The target is an RpiB/LacA/LacB family sugar-phosphate isomerase from Levilactobacillus zymae: MLKVIVGADRLGAELKDQVRRHLLAQGIIVQDVTPDNEFDYFRAGYEVGRGVVSGEFKRGFIFGSTGMGESIVANKYAGVYCALCESTKSARLARELNNANVLALGSRLVTPDLANEMVDLFMTTPFNQGAAEDPSLDVNFKHAQATERQIVAEQQKNSTN

The starting binder is a nanobody, numbered sequentially along its chain: EVQLQASGGGLVQAGGSLRLSCAASGRTSNIAIMAWFRQAPGKEREFVTAIFWSTGSTSYTDSVKGRFTISRDNAKNTVYLEMNSLKPEDTAVYYCATAKLEYDIATPRPSSYKYWGQGTQVTVSS

A model of the two together, with the target as the first chain:
């Protein structure tokens, strides 16, 4: 059975709950890390990012007024590739081109109907697959991961001692 | 389980139009995506278009963009394919198919779809 992780700050909470109902209606298990809707974007980004990077959840969805703070926080996790999107096209391309594993949405930027469309596309769109393969996308993603490892190593050198 | 009934095919002159329909019955709550595929004689089945059941989001293969339109009727559990500006190259058996919501559905791949209709013949004469 499919499962996803969701979280929101107070301003994104209504949109999160509408998306959660949409997913539950399709038989998807939803882990809501901000269930009482009194959290800030730091907690939402942190908990969703942690659930994805641990490997427990393949995809996560975070909601704020714009989603920007949530995306910034989630992207601090190595292995989280969070895309802040405002359209069905950008949500699909974040999967197709960049293998994003977290989608950030803003309640001031998208309607619930548009959010549900974006979420469905983000769930179902494979990275660089389907019928056609472009080897440069795989190579580019591996380079992004290698760059990420380099950044992490540099940051550990600066903070350890 | 889901049963699909495709209809609306026929013979039409180049430049003409047809409307196909695909009615779903059974456990339709499991449907996430409805798609049309086509198969010309001696060729492999190819993707034409798809629509998300709950949201109405669509995708199209390049050769039909601007000419074909997929739509749905929520009340009838039916999808339609409006085919305009038909060309002899569109001649094929057209199949509808469904998939449930899953991670990473390869929408243009026939293997992504569990339930298939029987097909309806479209013939475009020059």
């Amino acid at each position: 059975m499919l499962k996803v992780i969701v979280g929101a700050d107070r301003l994104g909470a209504e949109l999160k709950d509408q998306v959660r109902r949409h997913l539950l209606a399709q038989g998807i298990i939803v882990q809501d890390v901000t269930p009482d809707n009194e959290f800030d974007y730091f907690r939402a980004g942190y908990e969703v990012g942690r659930g994805v990077v641990s490997g427990e959840f393949k995809r996560g969805f975070i909601f704020g007024s714009t989603g920007m703070g949530e995306s910034i926080v989630a992207n601090k996790y190595a292995g989280v590739y969070c895309a802040l999107c405002e359209s069905t096209k950008s949500a699909r391309l974040a999967r197709e081109l960049n293998n994003a594993n977290v989608l950030a949405l803003g309640s001031r930027l998208v309607t619930p109907d548009l959010a549900n469309e974006m979420v469905d596309l983000f769930m179902t769109t494979p990275f660089n697959q389907g019928a056609a393969e472009d080897p440069s996308l795989d190579v580019n993603f591996k380079h992004a991961q290698a760059t990420e490892r380099q950044i992490v190593a540099e940051q550990q050198k600066n903070s350890t001692n | 389980e889901v049963q699909l009934q495709a209809s609306g095919g026929g013979l039409v002159q180049a430049g003409g139009s047809l409307r196909l329909s695909c009615a779903a019955s059974g456990r339709t709550s499991n449907i996430a995506i409805m798609a049309w595929f086509r198969q010309a004689p001696g060729k492999e089945r190819e993707f034409v278009t798809a629509i998300f059941w709950s949201t109405g989001s669509t995708s199209y293969t390049d050769s039909v963009k601007g000419r074909f339109t997929i739509s749905r009727d929520n009340a009838k559990n039916t999808v339609y394919l409006e085919m305009n500006s038909l060309k002899p190259e569109d001649t094929a058996v057209y199949y509808c198919a469904t998939a449930k919501l899953e991670y990473d559905i390869a929408t243009p791949r026939p293997s992504s779809y569990k339930y298939w209709g029987q097909g309806t013949q479209v013939t475009v004469s020059s």

All structures and effects on binding here are computed estimates, untested by experiment.

## Step 1: Positions 52 and 109

Introducing F to M at position 52 and R to K at position 109 lowers the binder's predicted affinity. In the starting design, our first template, F52 in CDR2 rests against target D120, L121 and T124, while R109 in CDR3 forms a salt bridge with target E133. The variant has no reliable pose. Losing the flat ring or shortening the charge's reach could be responsible.

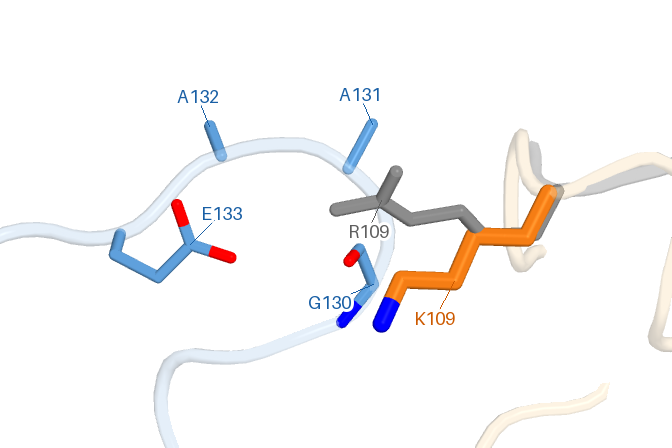
R to K at position 109, overlaid on the template's pose near target A131 and E133, with the old side chain gray, the new one orange and the target blue. These views use one predicted model apiece and draw its polar contacts as dashes; the text counts only contacts that most of the models share.

## Step 2: Position 55

Carrying T to D at position 55, the modeled complex appears less stable than the template. Binder T55, in CDR2, lies against target N116 and E117, and the variant cannot be placed with confidence. With target E117 and D120 nearby, another negative charge may be repelled.

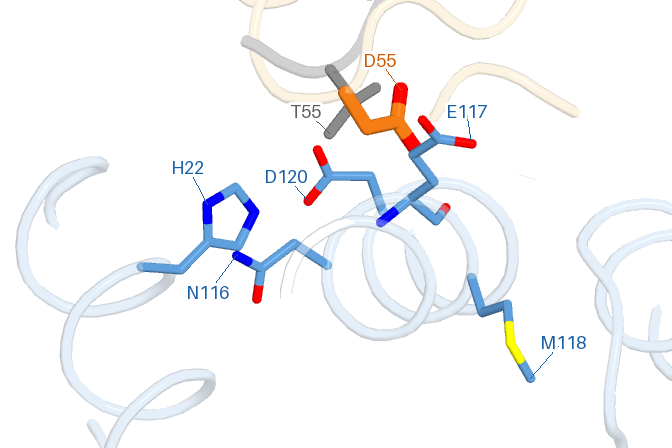
T to D at position 55, overlaid on the template's pose beside target N116, E117 and D120.

## Step 3: Positions 102 and 109

Next come E to Y at position 102 and R to Y at position 109. The predicted verdict: an impaired binder. Binder E102 only grazes target L2, M123 and T124, and tyrosine cannot reproduce R109's salt bridge to target E133. With no dependable pose, neither mutation can be singled out.

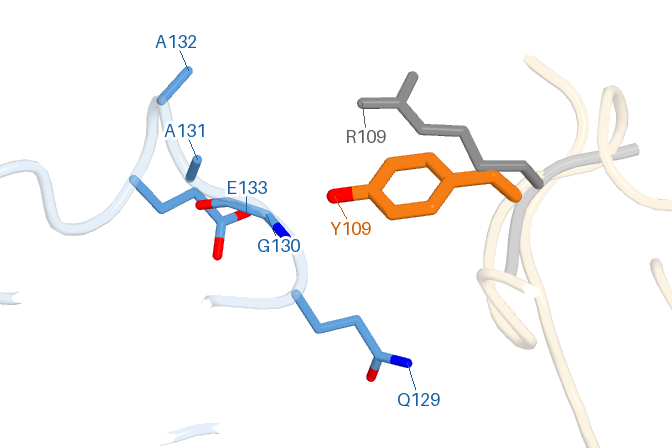
R to Y at position 109, near target Q129, A131 and E133.

## Step 4: Position 106

Were the binder to take on A to N at position 106, the expected result would be better binding. In CDR3, A106 brushes target P126, while N106 holds no consistent contact, so local contacts don't explain the gain. Binder L101 does gain packing on target D120 and M123, which may reflect the loop settling differently. This variant becomes the template.

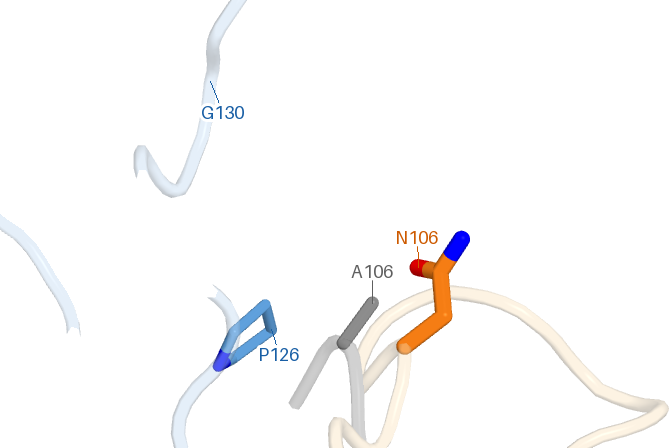
A to N at position 106, near target P126 and G130.

## Step 5: Positions 54, 103 and 107

Grafting S to A at position 54, Y to L at position 103 and T to I at position 107 onto the template improves its predicted grip. Binder L103 keeps the tyrosine's packing on target L2, K58, R59 and M123, but drops its hydrogen bond to the target K3 backbone. Binder position 54 gives up a hydrogen bond to target D120 and now skims H22 and Q26, while 107 has no stable contact before or after.

Elsewhere, binder T55 picks up target N116 and binder L101 loses target M123. The source of the gain is unclear, but both lost hydrogen bonds seem dispensable. All three mutations carry forward.

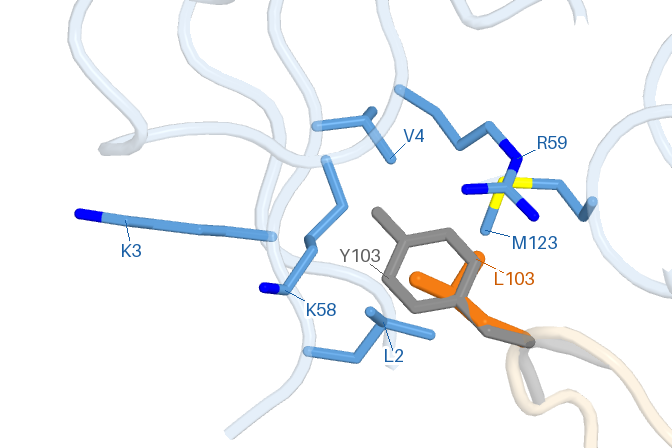
Y to L at position 103, among target L2, K3, K58, R59 and M123.

## Step 6: Positions 33, 103 and 106

Introducing I to L at position 33, L to T at position 103 and N to I at position 106 sharply lowers predicted affinity. In the template, I33 in CDR1 grazes target T124, and N106 lightly touches target P126 and Q129. No reliable pose emerges. Threonine may be too short and polar to replace L103 against target L2 and M123, though the other mutations could contribute.

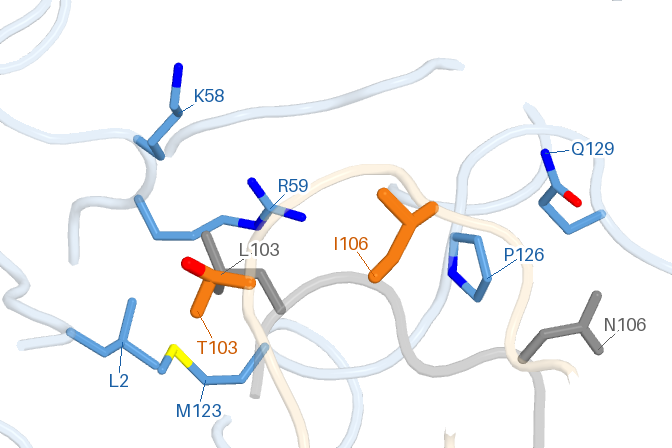
L to T at position 103 and N to I at position 106, overlaid on the template's pose near target L2, M123 and P126.

## Step 7: Positions 101, 103 and 104

With L to N at position 101, L to W at position 103 and D to N at position 104, the modeled complex appears far less stable than the template. Its pose is uncertain. Binder L101 had packed on target Q26 and I28, and binder D104 had formed salt bridges with target R59 and R95. Removing a hydrophobic side chain and a charge while enlarging 103 plausibly disrupts this central stretch of CDR3.

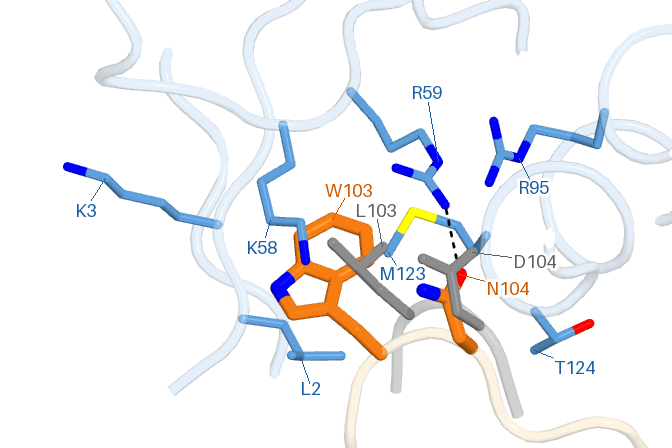
D to N at position 104 and L to W at position 103, near target L2, R59, R95 and M123.

## Step 8: Positions 55 and 104

This variant has T to S at position 55 and D to N at position 104. The computed verdict: a weaker binder. Binder S55 keeps target E117, loses N116 and hydrogen-bonds to D120. Binder N104 retains its backbone bonds to target M123 and T124 and its packing on P126, but the salt bridges to R59 and R95 become ordinary hydrogen bonds. That suggests the charge matters, although the serine may share the cost.

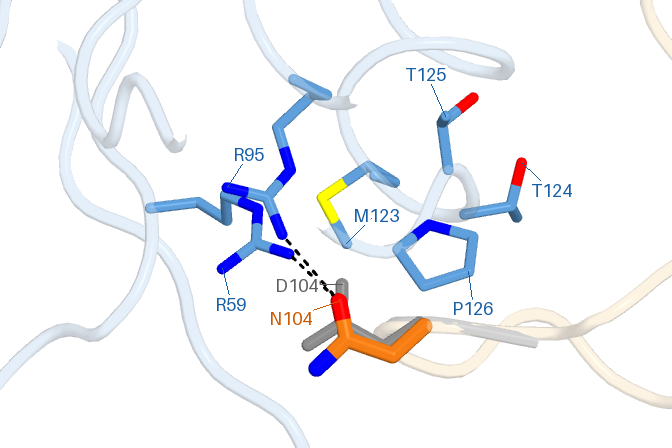
D to N at position 104, with target R59, R95, M123 and T124.

## Step 9: Position 55

Swapping T to R at position 55 would bring a large predicted loss of binding. The threonine packs on target N116 and E117, and the arginine variant finds no convincing pose. A positive charge might seem ideal beside these acidic surroundings, but both charges have now fared worse than threonine. The site may favor a compact, neutral side chain.

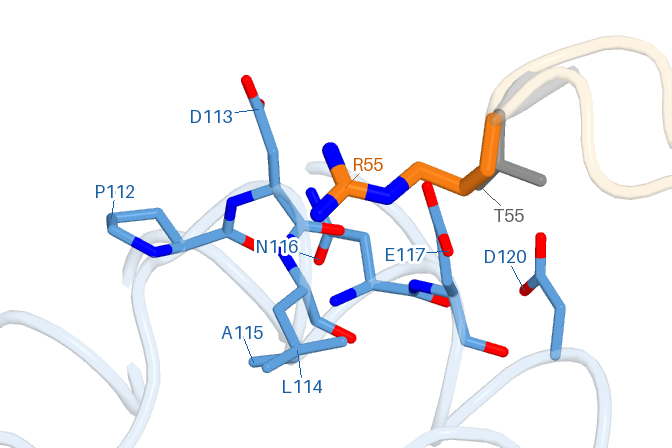
T to R at position 55, overlaid on the template's pose near target D113, N116, E117 and D120.

## Step 10: Positions 31 and 101

Grafting I to R at position 31 and L to M at position 101 onto the template tightens its predicted grip. Position 31, in CDR1, has no lasting contact either way. Binder L101 lay on target Q26 and I28, whereas M101 reaches L2, I28 and M123. Flexible methionine may suit this hydrophobic patch, though its effect isn't isolated.

CDR2 contacts shift too: binder F52 trades target L121 for Q26, and binder T55 leaves target N116 and E117 for H22 and Q26. Both mutations join the template.

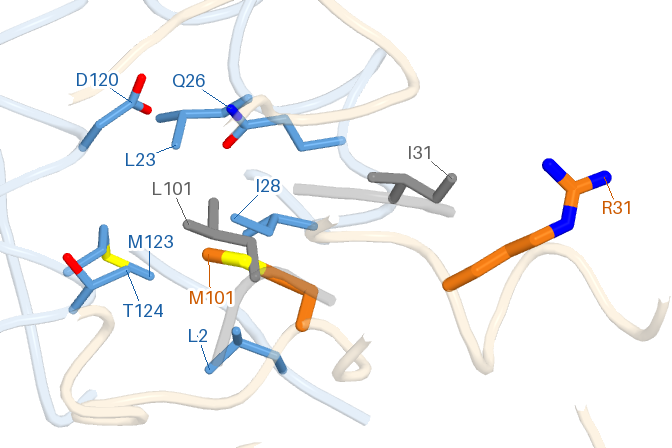
L to M at position 101 and I to R at position 31, with target L2, Q26, I28 and M123.

## Step 11: Positions 55, 58 and 109

Introducing T to R at position 55, T to A at position 58 and R to S at position 109 greatly lowers predicted affinity. Binder R55 keeps target H22 and gains a salt bridge to D113, but loses the threonine's packing and hydrogen bond with Q26. Binder F52 also loses target Q26, and S109 drops R109's hydrogen bond to the target Q129 backbone. Binder position 58 stays disengaged. The new salt bridge apparently cannot offset these losses.

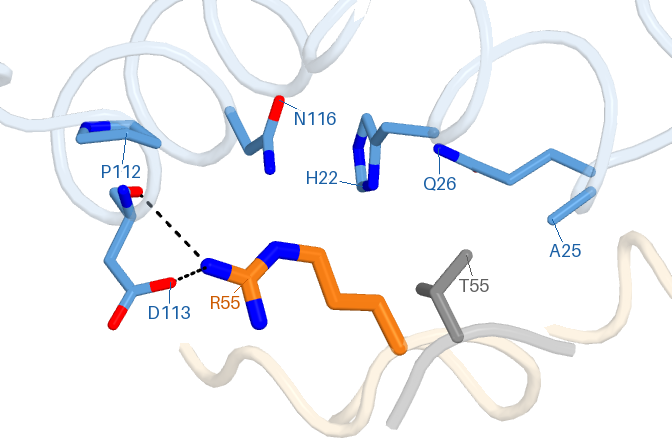
T to R at position 55, near target H22, Q26 and D113.

## Step 12: Positions 101, 103 and 104

Carrying M to T at position 101, L to I at position 103 and D to F at position 104, the modeled complex looks much less stable than the template. No trustworthy pose is found. Phenylalanine cannot pair with target R59 and R95 as aspartate does, and the beta-branched replacements may fit poorly against target L2 and M123. Their separate costs are unknown.

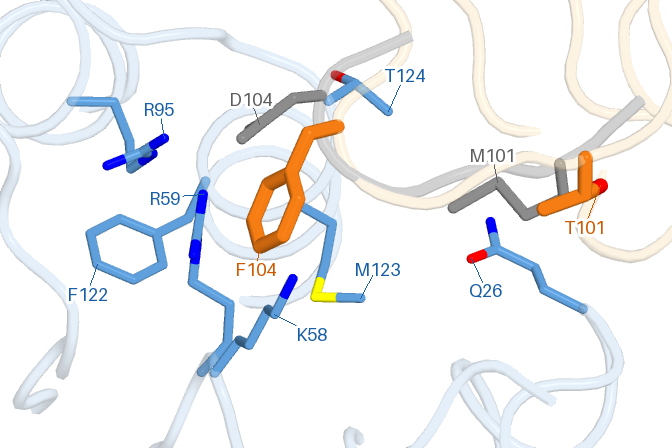
D to F at position 104 and M to T at position 101, overlaid on the template's pose near target R59, R95 and M123.

## Step 13: Positions 55 and 102

Here the mutations are T to R at position 55 and E to S at position 102. The predicted verdict: an impaired binder. Binder position 102 remains marginal, grazing target L2 and M123 and now T124. Binder R55 lies on target H22 and A25, but both it and F52 lose Q26. Binder A54 picks up target Q26, apparently without making up the difference.

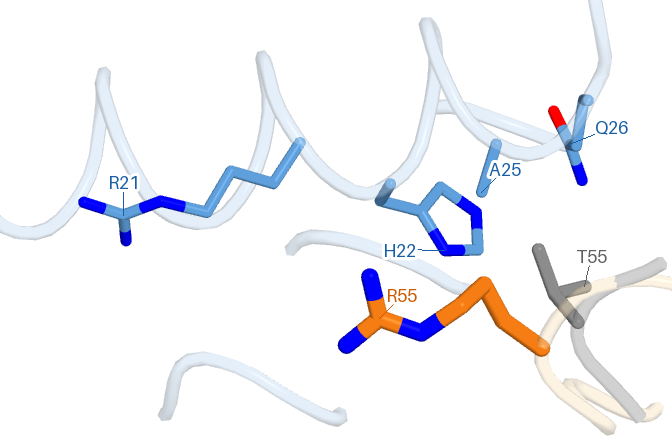
T to R at position 55, beside target H22, A25 and Q26.

## Step 14: Positions 55 and 112

Were the binder to take on T to R at position 55 and S to A at position 112, binding would be expected to weaken. Position 112, in CDR3, makes no persistent contact in either form. Binder R55 keeps only target H22, and Q26 again passes from binder F52 and T55 to A54. Even with binder R109 regaining its salt bridge to target E133 the design falls short, which points to the arginine at 55.

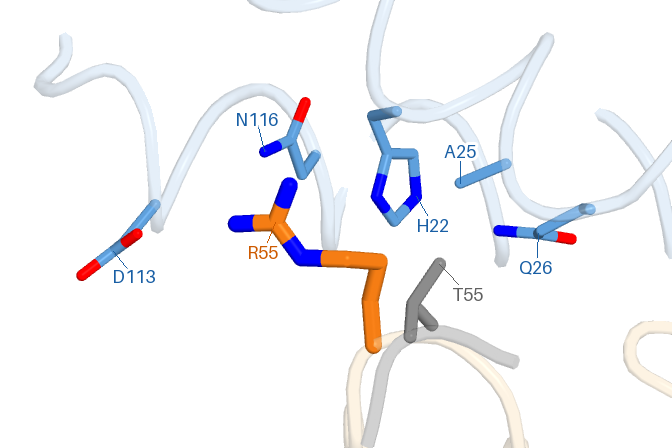
T to R at position 55, with target H22, Q26 and D113.

## Step 15: Positions 52, 55 and 109

Grafting F to H at position 52, T to F at position 55 and R to H at position 109 onto the template greatly loosens its predicted grip. The pose becomes unreliable. Histidine is more polar than F52, which packs on target Q26, D120 and T124, and shorter than R109, which reaches target Q129. Phenylalanine cannot supply T55's side-chain hydrogen bonding near target Q26. Any of these could matter.

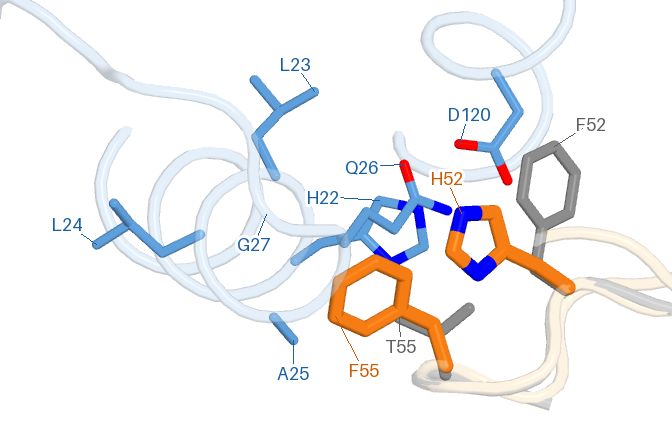
T to F at position 55 and F to H at position 52, overlaid on the template's pose near target H22, Q26 and D120.

## What the target wants

The best design is the template from step 10, with a confidently modeled interface and far better predicted binding than the start: EVQLQASGGGLVQAGGSLRLSCAASGRTSNRAIMAWFRQAPGKEREFVTAIFWATGSTSYTDSVKGRFTISRDNAKNTVYLEMNSLKPEDTAVYYCATAKMELDINIPRPSSYKYWGQGTQVTVSS

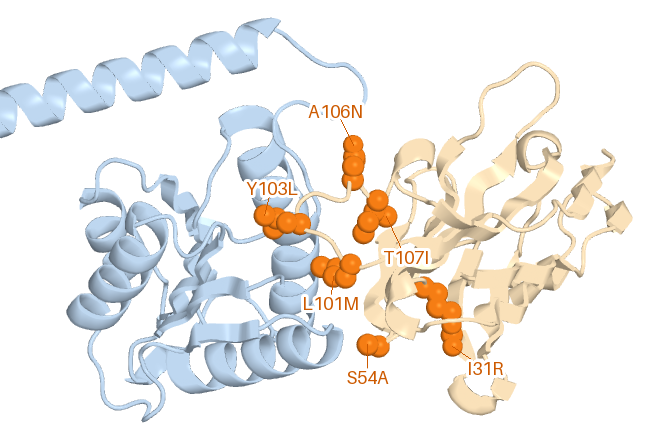
The whole final complex, with the target pale blue, the binder pale orange and side chains that differ from the start as orange spheres.

CDR3 carries much of the interface. The predictions favor aspartate at binder position 104, pairing with target R59 and R95, and hydrophobic side chains at 101 and 103, here methionine and leucine, against target L2, I28 and M123. Binder I105 and I107 pack on target T124. Binder N106, the only mutation to improve predicted binding on its own, ends up hydrogen-bonded to the backbone of target T124 and Q129.

In CDR2, the predictions favor phenylalanine at 52 and a small, neutral threonine at 55, both meeting target Q26, while binder S57 hydrogen-bonds to target D120. Arginine at binder position 109, reaching target Q129, also looks worth keeping.

They disfavor charge or bulk at 55, removing the charge at 104, and short polar side chains at 101 or 103. Of these, only the charged replacements at 55 were tried alone, so the rest is less certain.